Side-chain changes in a minibinder against a phage receiver domain

A surface that sets greasy side chains beside charged ones poses a double problem: a binder must cover the first without stranding the second away from water. The site studied here, on a cyclic-phosphate processing Receiver domain-containing protein from unclassified Caudoviricetes, combined a tryptophan-bearing helix with an arginine-rich loop. All structures were predicted, and effects on binding were computed from them rather than measured.

Target sequence: MKIWVDDERPMPWTDGIRDITRIHATTSEEAIQWLEAWRRNNAQRDRPLGYMVDEVSLDHDLGGDDTGMKVLDWMIEHEVWPQELTIHTSNPPARKQMLAAANAEAPEWVNISVIYDHLKKEDSE

Starting binder, 79 residues: NIFFIIFQNIKKRLIKLLGDIKEHLKKGGSSGYKEEVNKIGDSLMKEVDENVDKFTEEQLEILDMLLIRIYKEALKIDQ

Computed backbone of the complex, before any changes:
């Protein structure tokens, strides 16, 4: 399961055959509901789900007072982590804060990275 | 193939349950529907787990994801 948390931009994952396992959440509350649903389903099974949350990708600014930091805070508090946590916000102070919090609190097996798509090919002026 | 028929049967029933929940949410709920949903969902979850050796990894991911979607929608019944 991969979760894209962004109020405006579409998911980058284009493998149409896996649509049911790709989730676009537009609010922190919606993203948390998906993580909670996964956690509860995983706890009720007679087998370990071999399916962790594969990726959560967070924007920071989700409209109004809503932020991706709320999702990260929930993950820290409830000890629910994806295999890959990516931060794709274009807000530099928020990106630094989220990266620092994730690196401090996430288990060592969590791969944490930043998506720099719109920053990587800027010409020098 | 008998294993594919088992997969398709369980998948169809999960999709139907998910659709029924969504329709119920649009109409407004009667009391007790969440308990009925949980009972049906638990039965289908048990069927998935009892037949896990008959599914490919991809098929099992689809069935488990449908169960997750059902629980997520079911949370809304009492909201």
């Amino acid at each position: 399961m991969k979760i894209w948390v962004d109020d405006e931009r579409p998911m980058p994952w284009t493998d149409g055959i896996r649509d049911i396992t790709r989730i676009h959440a537009t609010t922190s509350e919606e993203a948390i509901q998906w993580l909670e649903a996964w956690r509860r389903n995983n706890a009720q099974r007679d087998r370990p789900l071999g399916y962790m949350v594969d990726e959560v990708s967070l924007d920071h600014d989700l409209g109004g007072d809503d932020t991706g930091m709320k999702v990260l805070d929930w993950m820290i508090e409830h000890e629910v982590w994806p295999q890959e946590l990516t931060i794709h916000t274009s807000n530099p102070p928020a990106r630094k804060q989220m990266l620092a919090a994730a690196n401090a609190e996430a288990p060592e097996w969590v791969n944490i990275s930043v998506i720099y798509d719109h920053l990587k090919k800027e010409d020098s002026e | 193939n008998i294993f594919f028929i088992i997969f398709q049967n369980i998948k169809k029933r999960l999709i139907k349950l998910l659709g029924d929940i969504k329709e119920h949410l649009k109409k407004g709920g009667s009391s007790g529907y969440k308990e009925e949903v949980n009972k049906i969902g638990d039965s289908l979850m048990k069927e998935v787990d009892e037949n896990v050796d008959k599914f490919t990894e991809e098929q099992l991911e689809i069935l488990d994801m449908l169960l997750i979607r059902i629980y997520k929608e079911a949370l809304k019944i009492d909201q």

The binder faced this site with its second and third helices. Each mutant was built on the best design so far, initially the starting binder, and compared with it.

The first change, I68Y, replaced a third-helix isoleucine that lay against target W34, A37, W38 and N41. In the prediction, it made the binder far inferior. No reliable pose emerged, so the tyrosine's contacts were unknown; its ring may have fitted poorly among these residues.

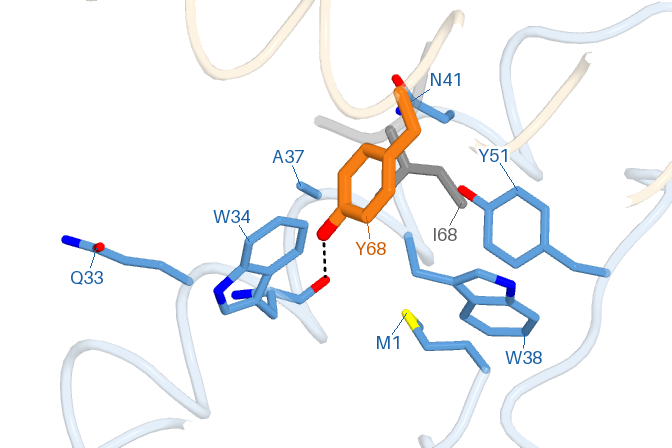
Binder change I68Y near target W34, A37, W38 and N41, with the old side chain gray, the new one orange and target residues blue. Each close-up shows one of several predicted models, with close polar atoms joined by dashes; the text goes by what most predictions agree on, which may be fewer bonds.

R69Y altered the adjacent arginine, which hydrogen-bonded to the backbone of target I20 and rested on I20 and W34. This mutant was predicted to bind far better and became the best design so far. Tyrosine kept the same contacts, while binder L75 gained one with target E36. A rigid, uncharged ring probably suited the two hydrophobic neighbors better than a flexible cation did.

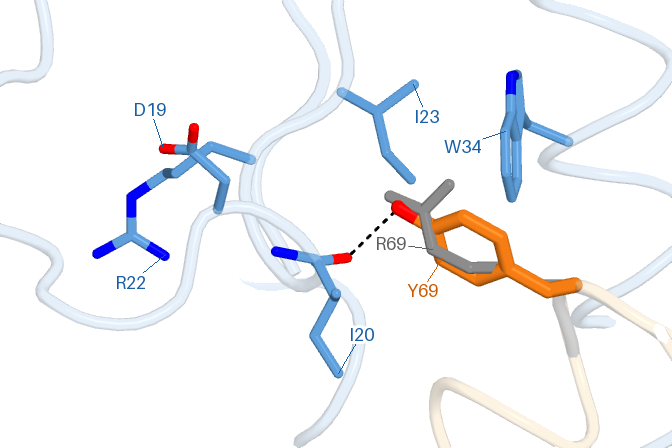
Binder change R69Y beside target I20 and W34.

V48Y/K76P changed a second-helix valine that grazed target R45 and R47 and a third-helix lysine that grazed target Q33. The pair sharply lowered predicted affinity. Tyrosine lay on target R47, proline made no lasting contact, and binder D64 lost its salt bridge to R47. The ring may have disturbed that pairing, or proline the helix, but the effects could not be separated.

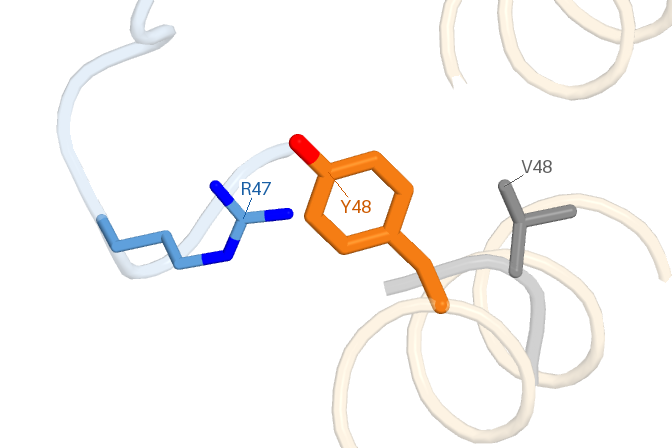
Binder change V48Y beside target R47, with the old binder superimposed on the new pose.

V48Q changed only that valine at the edge of the target's arginines. In the modelled complex, the mutant bound less favorably. Glutamine hydrogen-bonded to target R45, and binder N38 to target R40, but binder Y69 lost both its hydrogen bond and its packing with target I20. The new polar contacts apparently did not repay that loss.

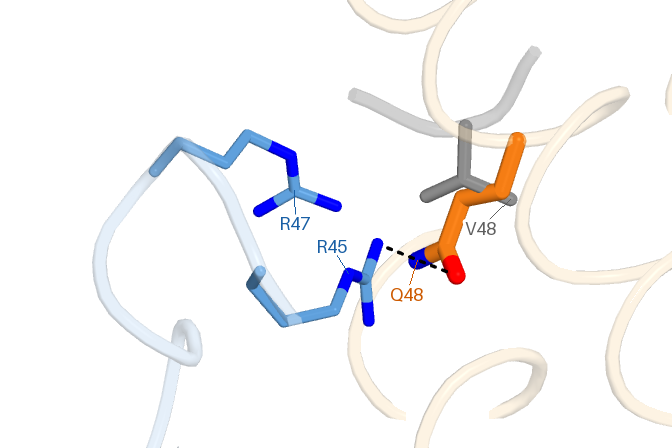
Binder change V48Q beside target R45 and R47.

Y71A removed a third-helix ring that covered target A37, R40 and N41. The expected result was a loss of binding. Alanine reached only A37, and the salt bridge from binder D49 to target R47 disappeared, suggesting that the ring's coverage helped seat the binder.

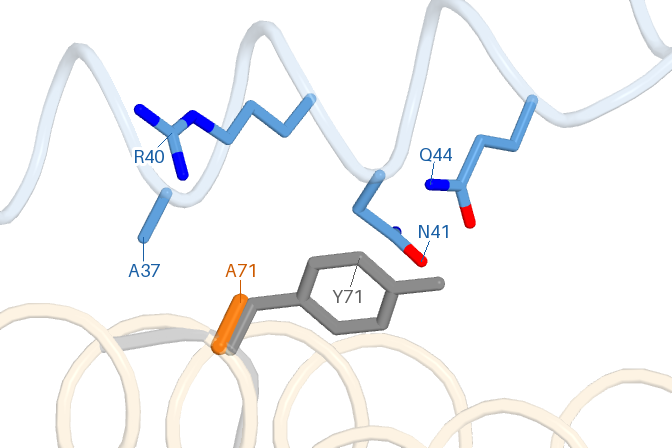
Binder change Y71A facing target A37, R40 and N41.

Y71I put a branched aliphatic group in place of the same tyrosine. According to the prediction, the binder became much worse at holding the target. Isoleucine still touched target A37, R40 and N41, so the contacts did not explain the decline. A flat aromatic face may have suited the arginine and asparagine in a way that hydrophobicity alone could not.

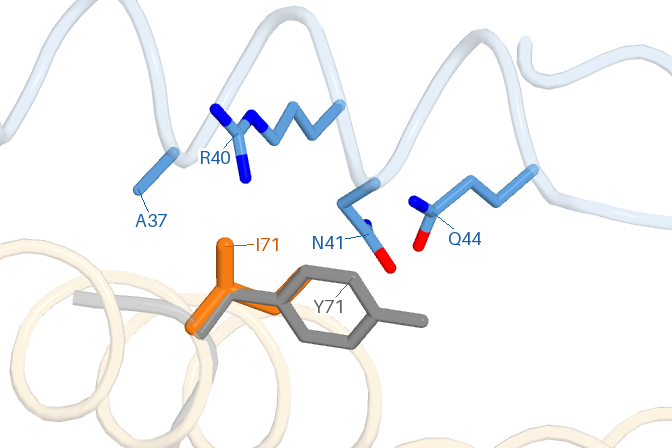
Binder change Y71I facing target A37, R40 and N41.

I68W enlarged the isoleucine lying against target W34, A37, W38 and N41. The modelled binder was markedly inferior to the best design so far. Tryptophan reached target M1, I23 and Y51 and hydrogen-bonded to the backbone of W34, although it no longer packed on N41. Broader contact probably came at the expense of fit.

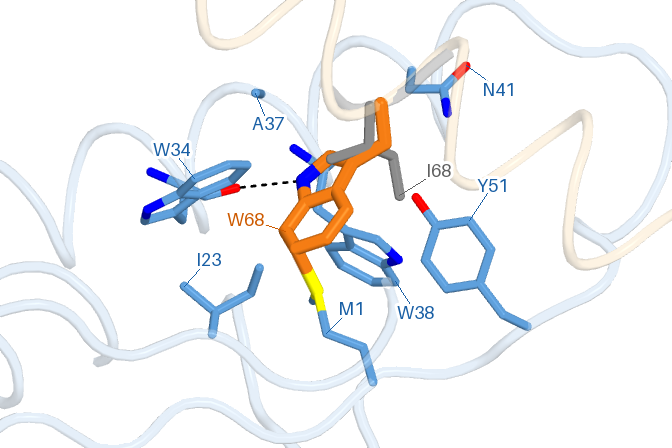
Binder change I68W among target M1, I23, W34, W38 and Y51.

D64F replaced the third-helix aspartate that formed salt bridges with target R45 and R47. This mutant was predicted to bind far worse. Phenylalanine lay against target Y51, both bridges were gone, and binder M45 lost contact with target R45. An aromatic contact was seemingly a poor substitute for a charge that served two arginines.

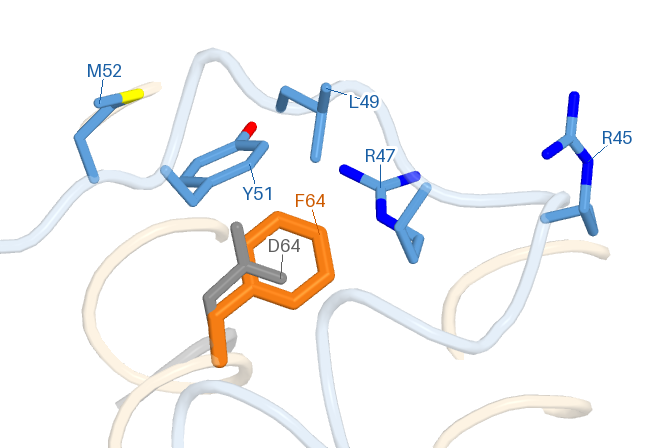
Binder change D64F near target R45, R47 and Y51.

M45K changed a second-helix methionine that rested on target Q44 and R45. It raised computed affinity and was carried forward alongside R69Y. Lysine hydrogen-bonded to the backbone of target R40 and N41 and packed against N41 and R45, although binder Y69 lost its packing on target I20. Backbone carbonyls are left exposed where a helix ends, which probably made this a good place for an ammonium group despite the nearby arginines.

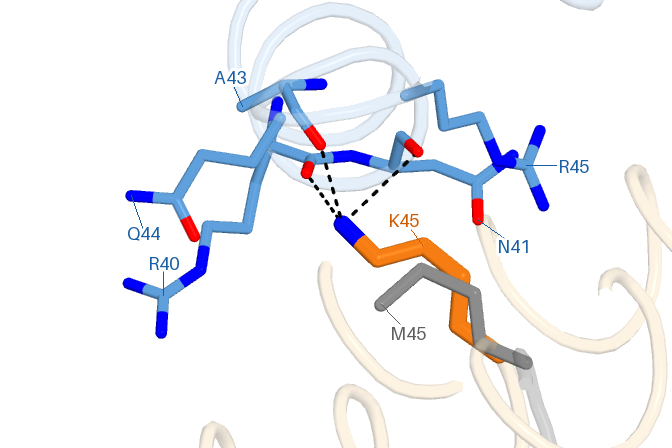
Binder change M45K near target R40, N41, Q44 and R45.

I62F/L75E altered two third-helix residues, an isoleucine that only brushed target I20 and a leucine lying on target Q33, E36 and A37. In the model, the mutant bound about as favorably as the best design so far and was not kept. Phenylalanine packed on I20, whereas glutamate made no persistent contact, perhaps repelled by E36. A gain may have offset a loss, or neither change may have mattered much.

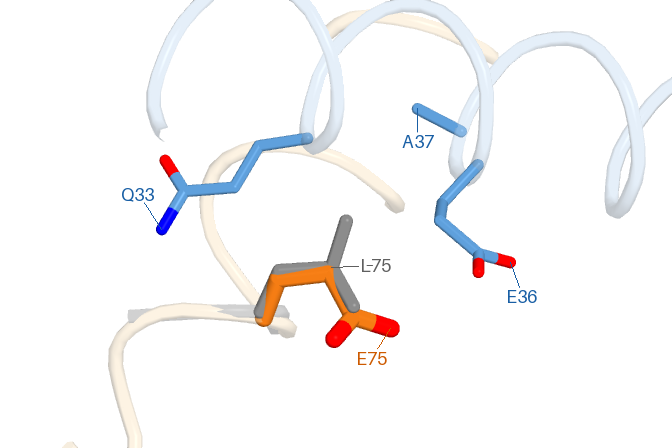
Binder change L75E near target Q33, E36 and A37.

I68L exchanged the isoleucine, now also touching target Y51, for its isomer. The predicted result was a large loss of binding. Leucine retained every partner and added target M1, but binder K72 lost its hydrogen bond to target Q33, and binder L75 its contact with A37. Since tyrosine and tryptophan had also fared badly, the position appeared to select for shape: even moving a branch may have shifted the helix.

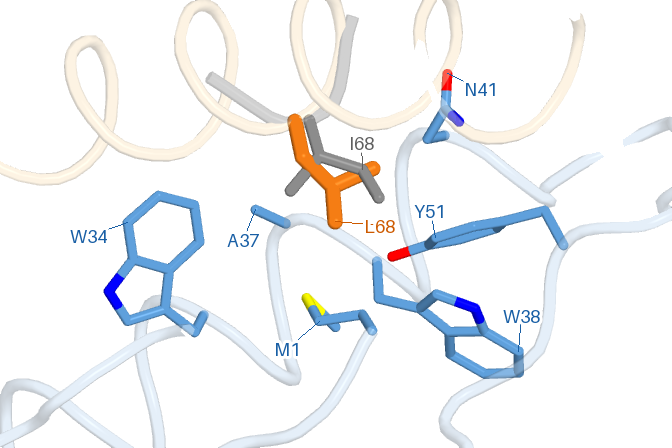
Binder change I68L among target M1, W34, W38, N41 and Y51.

K72F/A74V changed two third-helix residues, a lysine that hydrogen-bonded to target Q33 and lay on Q33 and W34, and an alanine with no regular target contact. The prediction had this binder holding the target better, and both changes were retained. Phenylalanine packed on target E30, Q33 and W34, valine stayed clear, and binder Y69 regained its packing on target I20. Aromatic cover for W34 was a plausible cause, but neither change was tested alone.

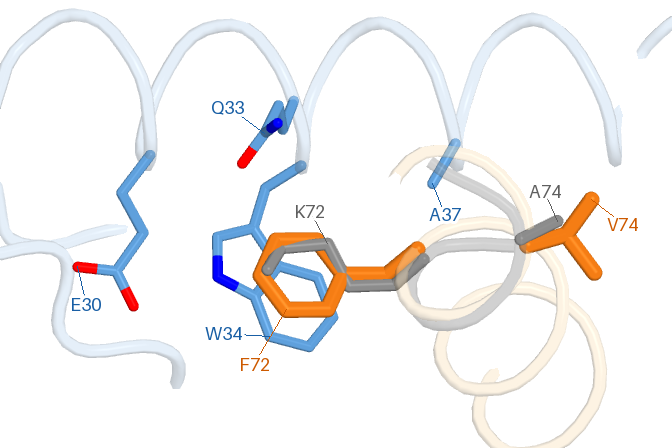
Binder changes K72F/A74V, shown with target E30, Q33, W34 and A37.

L60W enlarged a third-helix leucine that leaned on target R47. The modelled binder was on par with the best design so far, which remained in place. Tryptophan lay on target R45 instead. Binder D49 and V52 gained contact with target L49, but D49 lost its salt bridge to R47, and binder E61 its contacts with target Y51. These exchanges presumably cancelled.

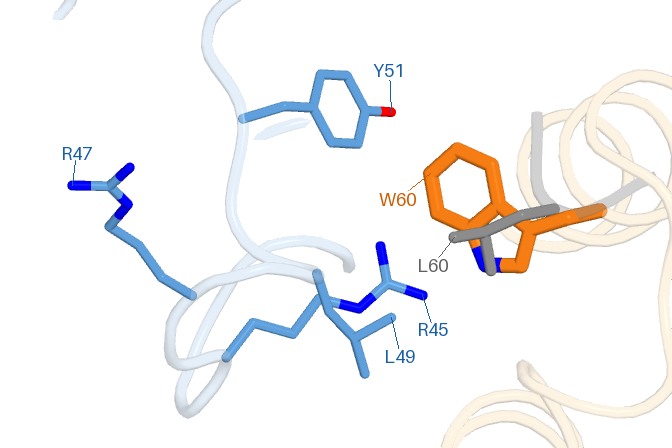
Binder change L60W near target R45, R47, L49 and Y51.

Y71S substituted a small polar residue for the tyrosine over target A37, R40 and N41. The mutant was predicted to bind much worse. Serine touched only A37, the salt bridge from binder D42 to target R40 was lost, and binder K45 gave up contacts with target N41 and A43. Taken with alanine and isoleucine, this suggested that the position needed the ring, which a hydroxyl alone could not replace.

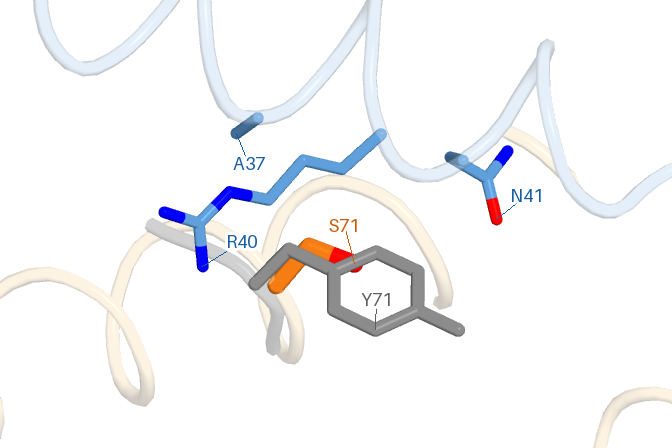
Binder change Y71S facing target A37, R40 and N41.

K45R replaced the lysine that by then hydrogen-bonded to the backbone of target R40 and A43 and packed on N41 and R45. It greatly lowered computed affinity. The new arginine lacked those hydrogen bonds and placed its charge close to target R45, while binder D49 lost its bridge to target R47. The advantage of lysine therefore seemed to lie in how its compact tip met the backbone, rather than in positive charge alone.

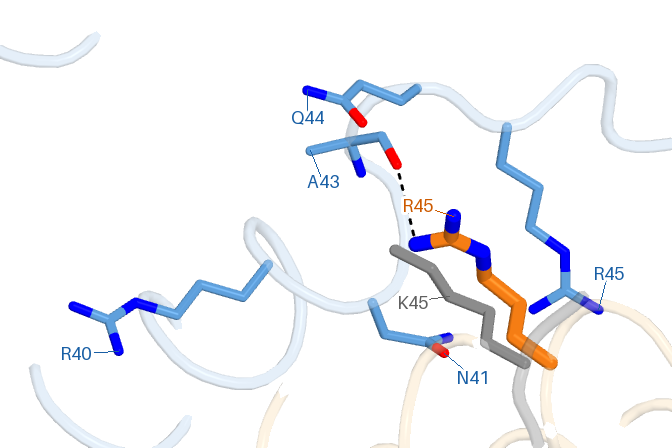
Binder change K45R near target R40, N41, A43 and R45.

N38E put an acid in place of a second-helix asparagine that scarcely reached target R40. Modelled binding was essentially unchanged, and the change was not adopted. Glutamate formed no stable contact with the target, probably because the position was too peripheral for a salt bridge to persist.

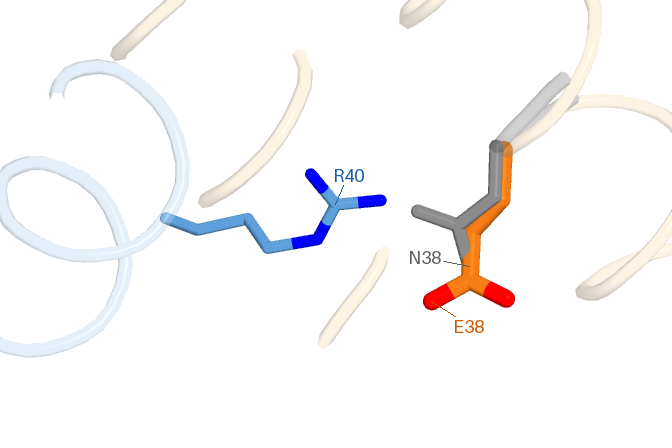
Binder change N38E near target R40.

The best design overall carried M45K/R69Y/K72F/A74V. Its interface was modelled with confidence, and it was predicted to bind far better than the starting binder.

Final binder sequence: NIFFIIFQNIKKRLIKLLGDIKEHLKKGGSSGYKEEVNKIGDSLKKEVDENVDKFTEEQLEILDMLLIYIYFEVLKIDQ

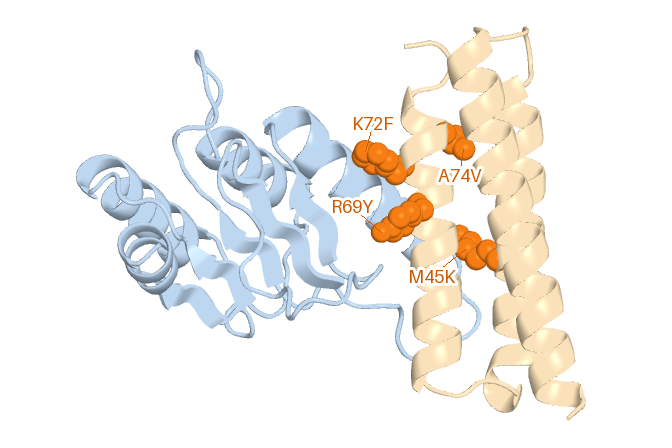
The final complex, with the target pale blue, the binder pale orange and side chains that differ from the start as orange spheres.

The predictions favored a binder that answered each part of the site with its own chemistry. On the hydrophobic side, they favored isoleucine at binder position 68 against target W34 and W38, tyrosine at 69 against target I20 and W34, and tyrosine at 71 across target A37, R40 and N41. Phenylalanine at 72, beside target W34, was favored in combination with valine at 74.

On the charged side, they favored aspartate at binder position 64 for target R45 and R47, and lysine at 45 for the backbone at the end of the target helix. Binder D49 and D42 supplied further salt bridges, to target R45 and R47 and to R40 respectively, but were never varied. Positions 38 and 60 tolerated the changes tried without predicted gain. The predictions argued against enlarging or reshaping I68, removing the ring at 71, trading the charge at 64 for a ring, placing arginine at 45, or putting larger polar side chains at 48. Additional contacts alone were a poor guide to predicted binding.